# Reading the interface between a minibinder and a CRISPR-associated protein

Target sequence: MTSQTNILRFQIDFLGPFHVSSSPDEGLDRTVDREVPLPASGIKGLMRAQCTHILMVPTSIVDSIFGSKKCEAAWLWTDPEFATDPIPEKVARLRLSDSDDGAAESGLLMLGEHLWATTASFTLTMRHPLEADEAARHRLVLRAAARSIVGLGGSRRRGEGWVNVFDVNPDGTPAAWSVEDSSRLLDLRESAA

Starting binder sequence: SEREAIARGLLEVLAAGLIFRDVEYHRNPPNDYVEFDVLTADGRPYTVYADKDGIIIAAEPRN

The predicted pose of the binder on its target:
């Protein structure tokens, strides 16, 4: 039996085009970084937010996984690898003002770039060996956090940026999320209290 | 609490094999409930309702 406790593999299914922020460049307010169109740091931040605000994971566990001022993160995120190169599409954006007439602000135009993709994948690797129970808790939390993500990138209205993120088995098939997994996650909240 | 009901309900949505999209808590004392917008594995949109303990009590197609 091979150990797989130190690696988690995730798949991202894109349910529509997505938009990412990048440094401004000449001629555009924002553009897509084709080398790293969806950086690992953004995914990490979204997963941390889901743990804290949606899943209500205890802070000590969140800090152990993602890091804090006092604690190095237990896991390392990789940048996603796309199954096929994303297809950029320029998109003009309008930001409406709060004026009584409802008119869009003149001269304020956010030019964004949309990417079309089907799937991407990323991995998490354990920085250092963890005690078995702690590793199991981390994996459970990370799997749930990913599965709670609804969108990546910029504008998520009207289907933009919608994704499904889930862990996969070593053979690439989707891992199941069970009633027992949910029960164990709830137990973490009660034990930490 | 509202946050706890949402967290419990989301975990039930995941256990049912559904893809989470959105959530809204509805105050309706004494029977508060949580409304989840979800997709089935094959992409069909549904609305799922859970009680304040996170137990799924209804589901309906969303058109």
């Amino acid at each position: 039996m091979t150990s797989q406790t130190n690696i988690l593999r995730f798949q991202i299914d894109f349910l529509g085009p997505f938009h990412v922020s990048s440094s401004p460049d000449e001629g555009l307010d924002r553009t897509v970084d084709r080398e790293v169109p969806l950086p690992a740091s953004g995914i990490k931040g979204l997963m941390r937010a889901q743990c804290t605000h949606i899943l209500m994971v205890p802070t000590s566990i969140v800090d152990s996984i993602f890091g804090s001022k006092k604690c190095e993160a237990a896991w390392l995120w990789t940048d996603p690898e796309f199954a096929t190169d994303p297809i950029p599409e320029k998109v003009a954006r309008l930001r409406l003002s709060d004026s009584d007439d409802g008119a869009a602000e003149s001269g304020l135009l956010m030019l964004g770039e949309h990417l079309w993709a089907t799937t991407a994948s990323f991995t998490l690797t354990m920085r250092h060996p963890l005690e078995a129970d702690e590793a199991a808790r981390h994996r459970l939390v990370l799997r749930a956090a990913a599965r709670s993500i609804v969108g990546l990138g910029g504008s998520r209205r009207r289907g933009e940026g919608w994704v499904n993120v889930f862990d996969v088995n070593p053979d690439g098939t989707p891992a199941a999320w069970s009633v027992e997994d949910s029960s164990r996650l709830l137990d973490l909240r009660e034990s930490a209290a | 609490s509202e946050r706890e009901a949402i967290a419990r309900g989301l975990l039930e949505v995941l256990a049912a094999g559904l893809i989470f999209r959105d959530v809204e808590y509805h105050r309706n004392p004494p029977n508060d409930y949580v409304e989840f917008d979800v997709l089935t594995a094959d992409g069909r949109p549904y609305t799922v309702y859970a009680d304040k303990d996170g137990i799924i009590i209804a589901a309906e197609p969303r058109n």

## The site

The target is a CRISPR type III-associated protein domain-containing protein from Actinomycetes, and the binder has 63 residues. Every structure and outcome here is a computed prediction, with no measured binding data behind it.

The binder's helix 1 lies across a largely hydrophobic surface that includes target Leu55, Met56, Trp177, Leu185 and Leu186, with Arg189 and Glu190 at its edge. The binder's strand 1 meets target Ser148, Val150 and residues 162 to 164. Each trial alters the current lead, initially the starting design, and is compared with it.

## The middle of helix 1 and the face of strand 1

Trial 1 combines Leu11Trp, Leu14Phe and Ala15Tyr, and the modelled interaction gets much weaker. In the current lead, Leu11 rests against target Ser182, Leu185 and Leu186, Leu14 against Arg147 and Trp177, and Ala15 against Val179. The variant cannot be placed reliably. Three aromatic rings may crowd this helix face, but no single change can be blamed.

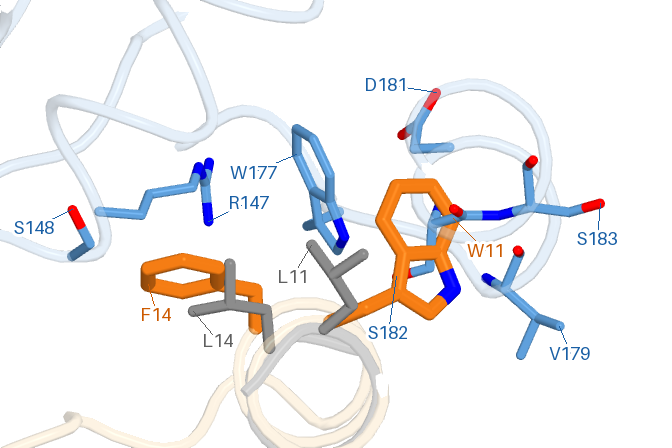
Leu11Trp and Leu14Phe overlaid on the earlier pose near target Arg147, Trp177 and Ser182, with old side chains gray, new ones orange and target residues blue. The close-ups each come from a single predicted structure, whose polar contacts are dashed; the text goes by what most predictions agree on, which may be fewer bonds.

Trial 2, Arg21Thr, comes out far behind in the prediction. Arg21, on strand 1, hydrogen-bonds to the backbone of target Val150 and Val163 and lies against Val150 and Trp162. Threonine is probably too short to do the same, and the binder's position becomes uncertain.

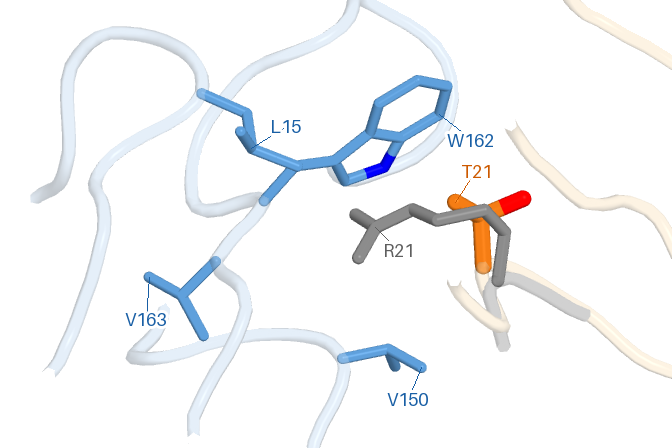
Arg21Thr beside target Val150, Trp162 and Val163.

Trial 3 brings together Ala7Leu, Phe20Trp and Leu39Pro, which are predicted to weaken binding greatly. Ala7 touches target Leu55 and Met56, Phe20 covers Ser148 and Val150, and Leu39, on strand 2, only grazes Leu15. No dependable arrangement emerges. The larger side chains could clash, or proline, lacking a backbone NH, could disrupt the binder's sheet.

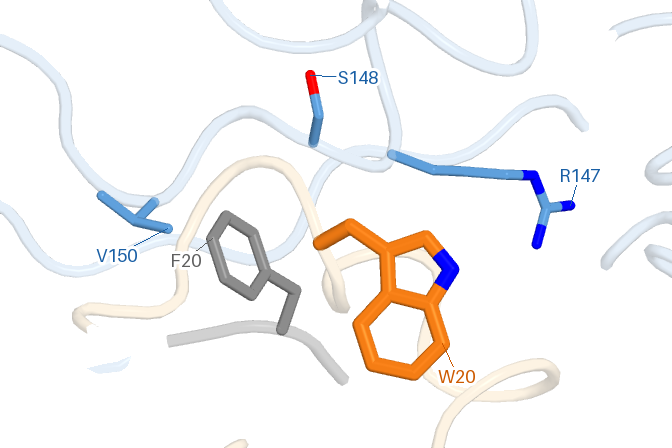
Phe20Trp overlaid on the earlier pose, near target Arg147, Ser148 and Val150.

With Arg21Ile in trial 4, the modelled interaction gets far weaker. Isoleucine suits a strand and could in principle contact target Val150 and Trp162, but its side chain donates no hydrogen bonds. The binder finds no clear position, suggesting that hydrophobicity alone cannot replace arginine.

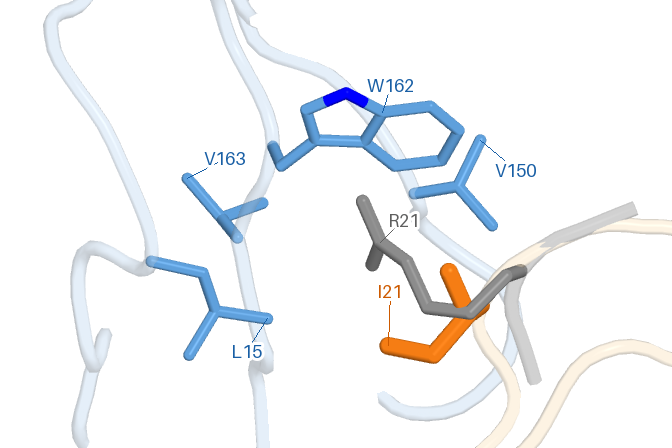
Arg21Ile beside target Val150, Trp162 and Val163.

Trial 5 makes Leu11Val and falls far behind in the prediction. Leu11 hydrogen-bonds through its backbone to target Ser182 while its side chain reaches Leu185 and Leu186. Valine is a carbon shorter and may cover too little of that patch in this particular design, though the uncertain model cannot confirm it.

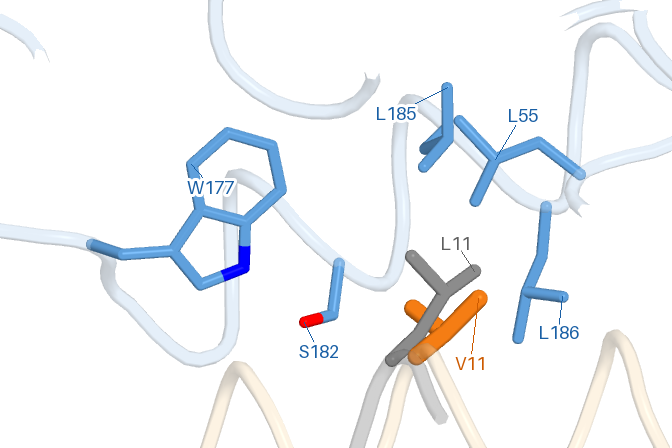
Leu11Val among target Ser182, Leu185 and Leu186.

## Strand 1 and the helix face opposite target Leu186

Trial 6, Ile19Asp, is predicted to weaken binding sharply. Ile19 lies against target Asn164, and with aspartate the complex has no well-defined geometry. A polar neighbour does not necessarily call for a polar side chain: aspartate is costly to bury and poorly suited to strands, either of which could matter.

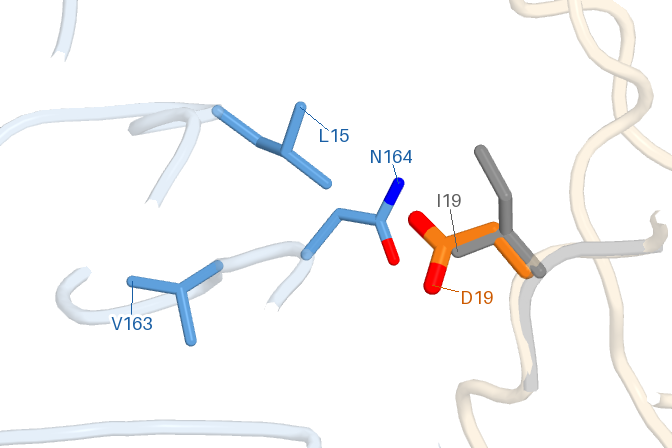
Ile19Asp overlaid on the earlier pose, near target Leu15, Val163 and Asn164.

In trial 7, Ala7Gly, Leu11Lys and Leu39Arg together come out far behind in the prediction, with no trustworthy placement. Glycine removes the methyl group facing target Leu55 and Met56 and tends to loosen helices. Lysine brings charge to the position facing target Leu185 and Leu186, while arginine replaces a marginal contact. Their effects cannot be separated.

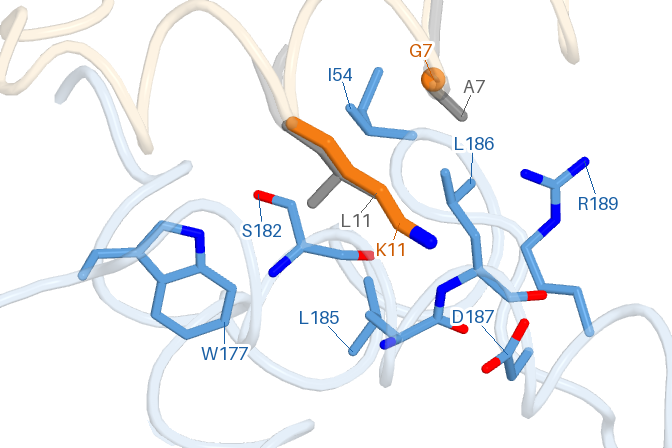
Leu11Lys and Ala7Gly overlaid on the earlier pose, near target Ile54, Leu185, Leu186 and Arg189.

Trial 8 is Arg8Leu, and the modelled interaction gets weaker. Arg8, on helix 1, forms a salt bridge with target Glu190 but also sits near the positive Arg189. Leucine removes both the attraction and the repulsion, and the binding geometry becomes unclear. The attraction may be worth more than the repulsion costs.

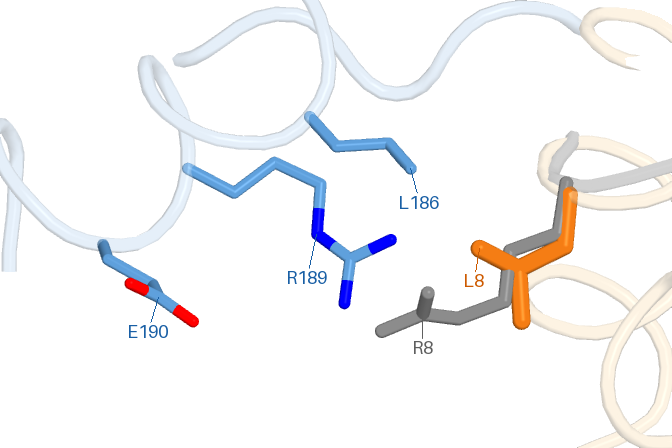
Arg8Leu near target Leu186, Arg189 and Glu190.

Arg21Asn, in trial 9, is predicted to weaken binding severely. Asparagine can donate hydrogen bonds, yet it leaves the binder without a settled position. Reaching the backbone of target Val150 and Val163 probably takes arginine's length as well as its donor groups.

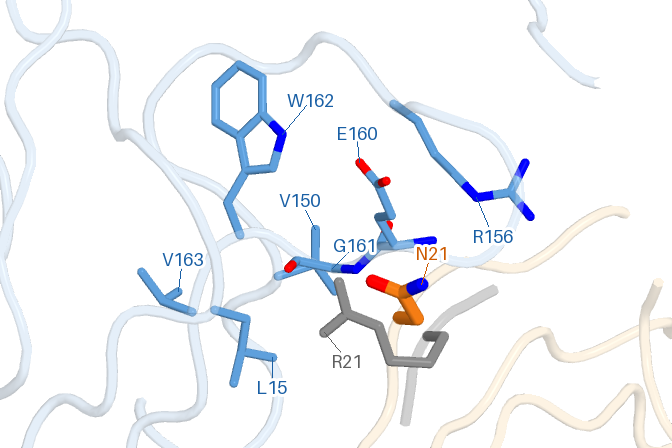
Arg21Asn near target Val150, Arg156, Trp162 and Val163.

Trial 10, Ile19Gly, lands far behind in the prediction, and its placement is unreliable. Glycine removes the side chain that meets target Asn164 and makes the backbone more flexible. Together with the aspartate result, this suggests that position 19 needs nonpolar bulk, support for the strand, or both.

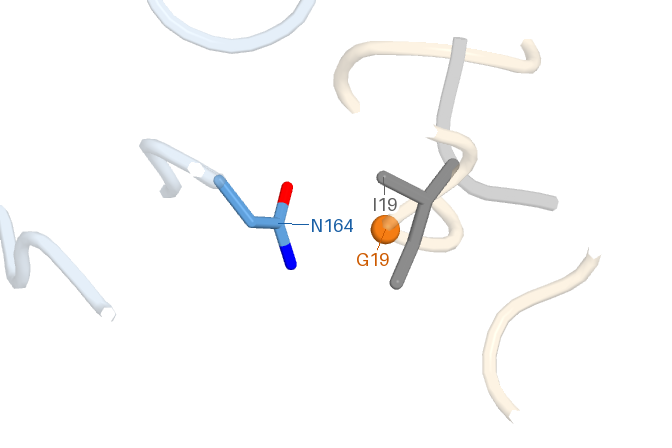
Ile19Gly overlaid on the earlier pose, beside target Asn164.

## The N-terminal turns of helix 1 and other contact positions

Trial 11 makes Ala7Pro, and the modelled interaction gets stronger. Proline keeps alanine's contacts with target Leu55 and Met56 and also reaches Arg189. Binder Arg8 now rests against target Leu186 and is no longer close to the charge of Arg189, while binder Arg3 loses a hydrogen bond to the backbone of target Thr52. Proline usually disrupts helices, but this near the N-terminus its compact ring may be accommodated and slightly reseat the helix. This variant becomes the current lead.

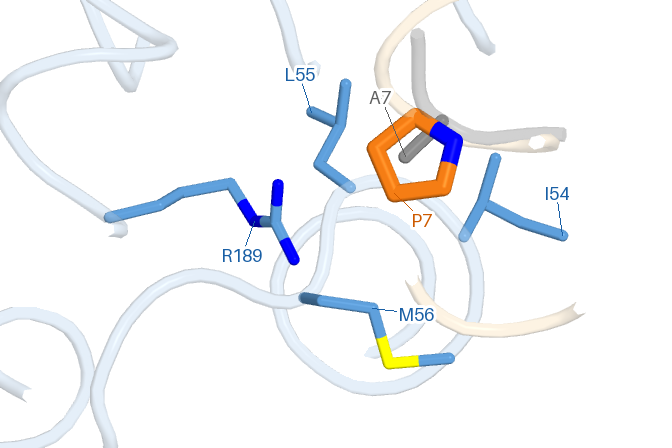
Ala7Pro among target Ile54, Leu55, Met56 and Arg189.

Trial 12 adds Leu10Pro, Leu11Ile and Arg21Met, and comes out far behind in the prediction. Leu10 only brushes target Ile54, Leu55 and Ser148, but a second proline deeper in the helix could distort it. Isoleucine reshapes the side chain facing target Leu186, and methionine lacks arginine's hydrogen-bond donors. With no reliable complex to inspect, the cause stays open.

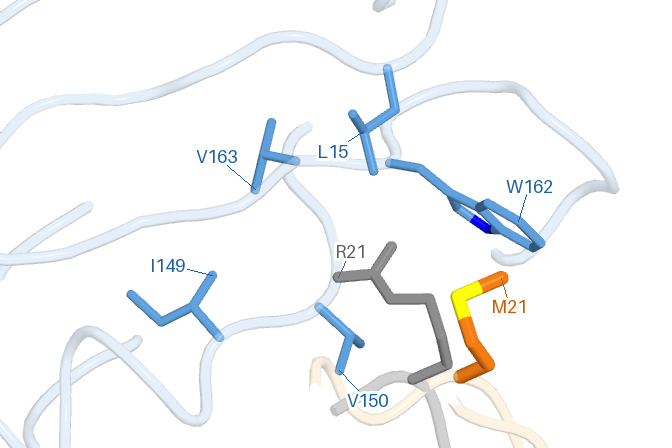
Arg21Met overlaid on the earlier pose, near target Val150, Trp162 and Val163.

Glu4Lys, in trial 13, is predicted to weaken binding. Glu4 forms a salt bridge with target Arg189 in the starting design, though in the current lead it only skims that residue. Lysine makes no persistent contact with the target. Charges act over a distance, so reversing one near an arginine plausibly carries a cost.

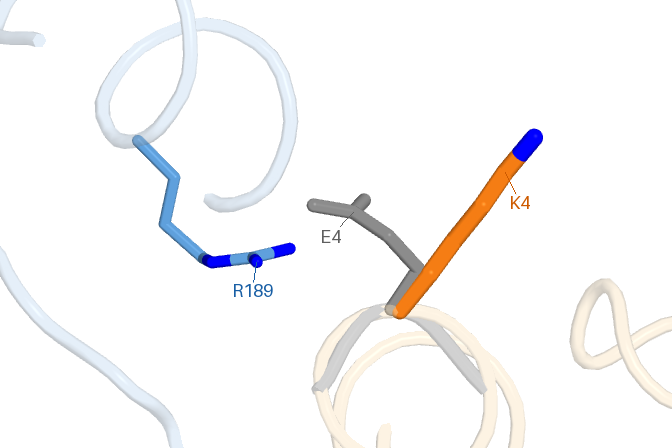
Glu4Lys near target Arg189.

Under trial 14's Arg3Gln, Glu4Gln and Phe20Asn, the modelled interaction gets much weaker. In the current lead, Arg3 lies against target Met56 and hydrogen-bonds through its backbone to Arg189. The variant, whose position is poorly defined, neutralizes that arginine and Glu4 and removes the ring covering target Ser148 and Val150. Losing the ring is a plausible cause, but it is not tested alone.

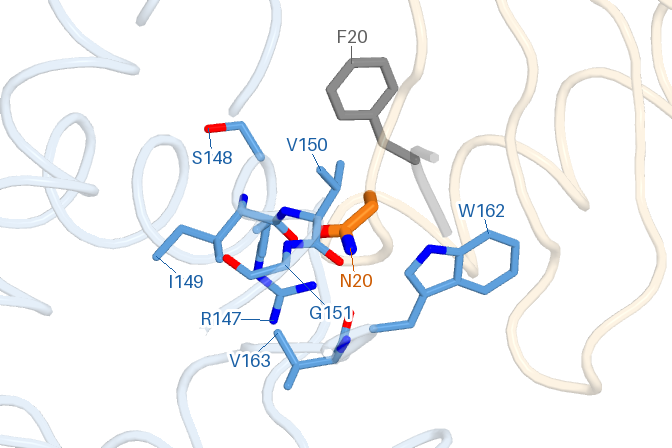
Phe20Asn overlaid on the earlier pose, near target Arg147, Ser148 and Val150.

Trial 15, Pro7Phe, is predicted to weaken binding greatly. Phenylalanine keeps the contacts with target Leu55, Met56 and Arg189 and extends to Leu185 and Leu186. Meanwhile, binder Arg21 gains a hydrogen bond from its backbone to target Arg156 but stops lying against Val150. The bulky ring may shift the whole binder, although the contacts do not fully explain so large a loss. Touching more of the target does not guarantee a better fit.

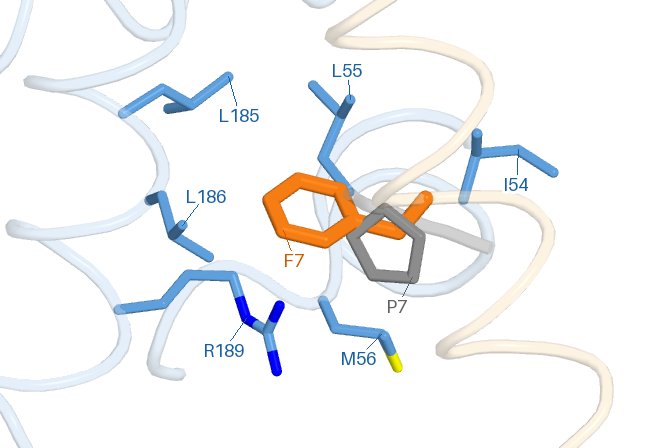
Pro7Phe among target Leu55, Met56, Leu185, Leu186 and Arg189.

## The later turns of helix 1

Trial 16 is Leu11Arg, which finishes far behind in the prediction. It puts a long, charged side chain where leucine meets target Ser182, Leu185 and Leu186, and the binder can no longer be located with confidence. This mostly nonpolar patch probably offers little to compensate for a buried charge.

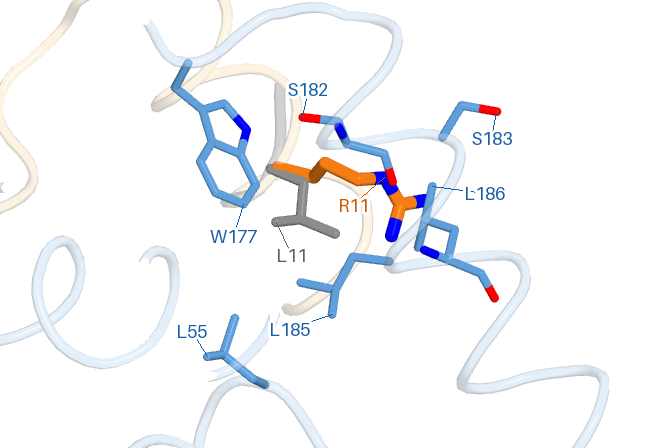
Leu11Arg overlaid on the earlier pose, near target Trp177, Ser182, Leu185 and Leu186.

In trial 17, Ala15Ile, Ile19Val and Asp22Ala make the modelled interaction far weaker. Ala15 contacts target Val179, Ile19 contacts Asn164, and Asp22, on strand 1, has no lasting target partner. Isoleucine might crowd the first site and valine underfill the second, but the unresolved complex singles out none of the changes.

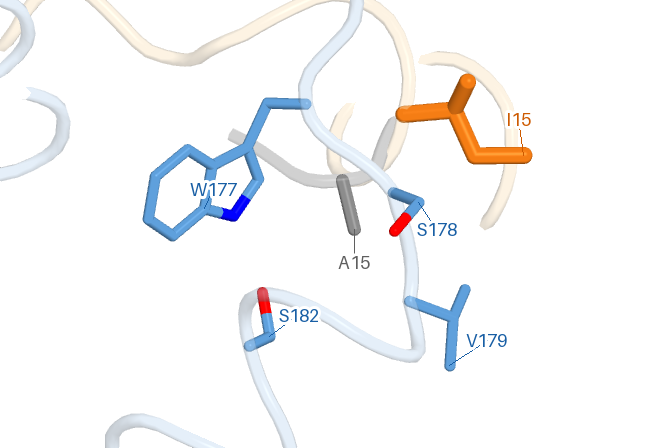
Ala15Ile overlaid on the earlier pose, near target Trp177, Val179 and Ser182.

Trial 18 combines Leu11Val, Leu14Phe and Asn31Asp, and comes out ahead in the prediction. Val11 keeps the backbone hydrogen bond to target Ser182 and the contacts with Ser182 and Leu186, but gives up Leu185. Phe14 retains target Arg147 and Trp177 and extends to Ala144 and Ser148. Loop position 31 has no consistent target contact before or after, and binder Ala15 loses touch with target Val179. All three changes are carried forward.

Leu11Val does poorly alone in trial 5, and Leu14Phe belongs to the losing combination of trial 1. Positions 11 and 14 are about a helical turn apart, so shrinking one may make room for the other to grow. However, Pro7 and Asp31 are also present now, and the gain cannot be assigned to any one change or pair.

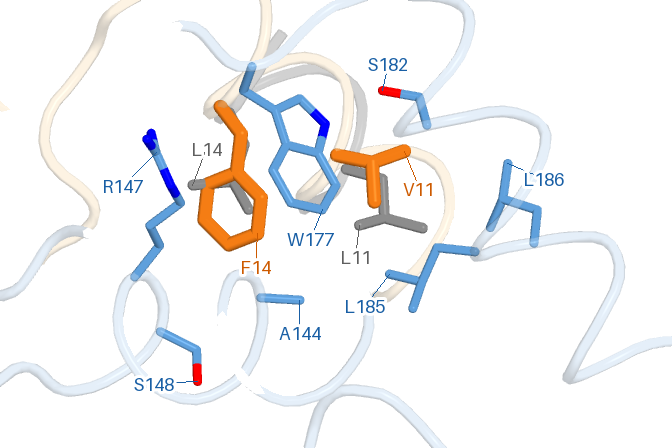
Leu11Val and Leu14Phe among target Ala144, Arg147, Ser148, Trp177, Ser182 and Leu186.

## What this target wants from a binder

The best design overall carries Ala7Pro, Leu11Val, Leu14Phe and Asn31Asp. It comes out far ahead of the starting design in the prediction, with a confidently modelled interface.

Final binder sequence: SEREAIPRGLVEVFAAGLIFRDVEYHRNPPDDYVEFDVLTADGRPYTVYADKDGIIIAAEPRN

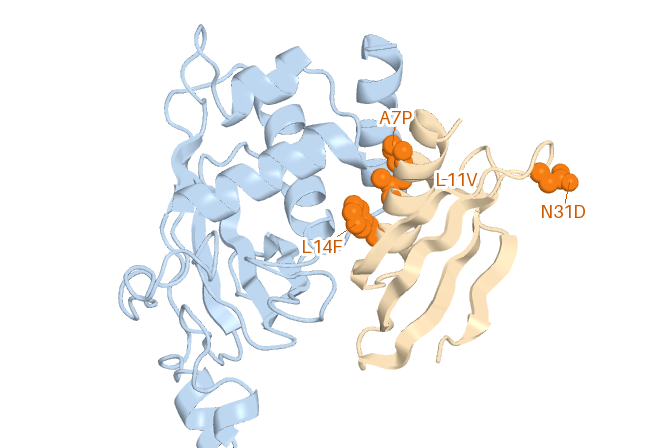
The whole final complex, with the target pale blue, the binder pale orange and side chains that differ from the start as orange spheres.

On helix 1, the predictions favor a compact proline at position 7 against target Leu55, Met56 and Arg189. They favor a modest nonpolar residue at 11 against target Ser182 and Leu186, with valine doing well only in the design that also has Phe14 spanning target Ala144, Arg147, Ser148 and Trp177. At the edge, the best design keeps Glu4, Arg3 against target Met56, and Arg8 against target Leu186, even though Arg8 is again near the charge of Arg189.

On strand 1, they favor the original residues. Arg21 offers the reach and donor groups to meet the backbone of target Val150 and Val163, and Ile19 supplies nonpolar bulk against target Asn164. Phe20 covers target Ser148 and Val150, though its replacements are tested only in combinations.

The predictions disfavor phenylalanine at binder position 7, positive charge at 4 or 11, leucine at 8, aspartate or glycine at 19, and short or nonpolar substitutes at 21. They also suggest choosing side-chain sizes along the helix together, since the same change can fare differently with different neighbours.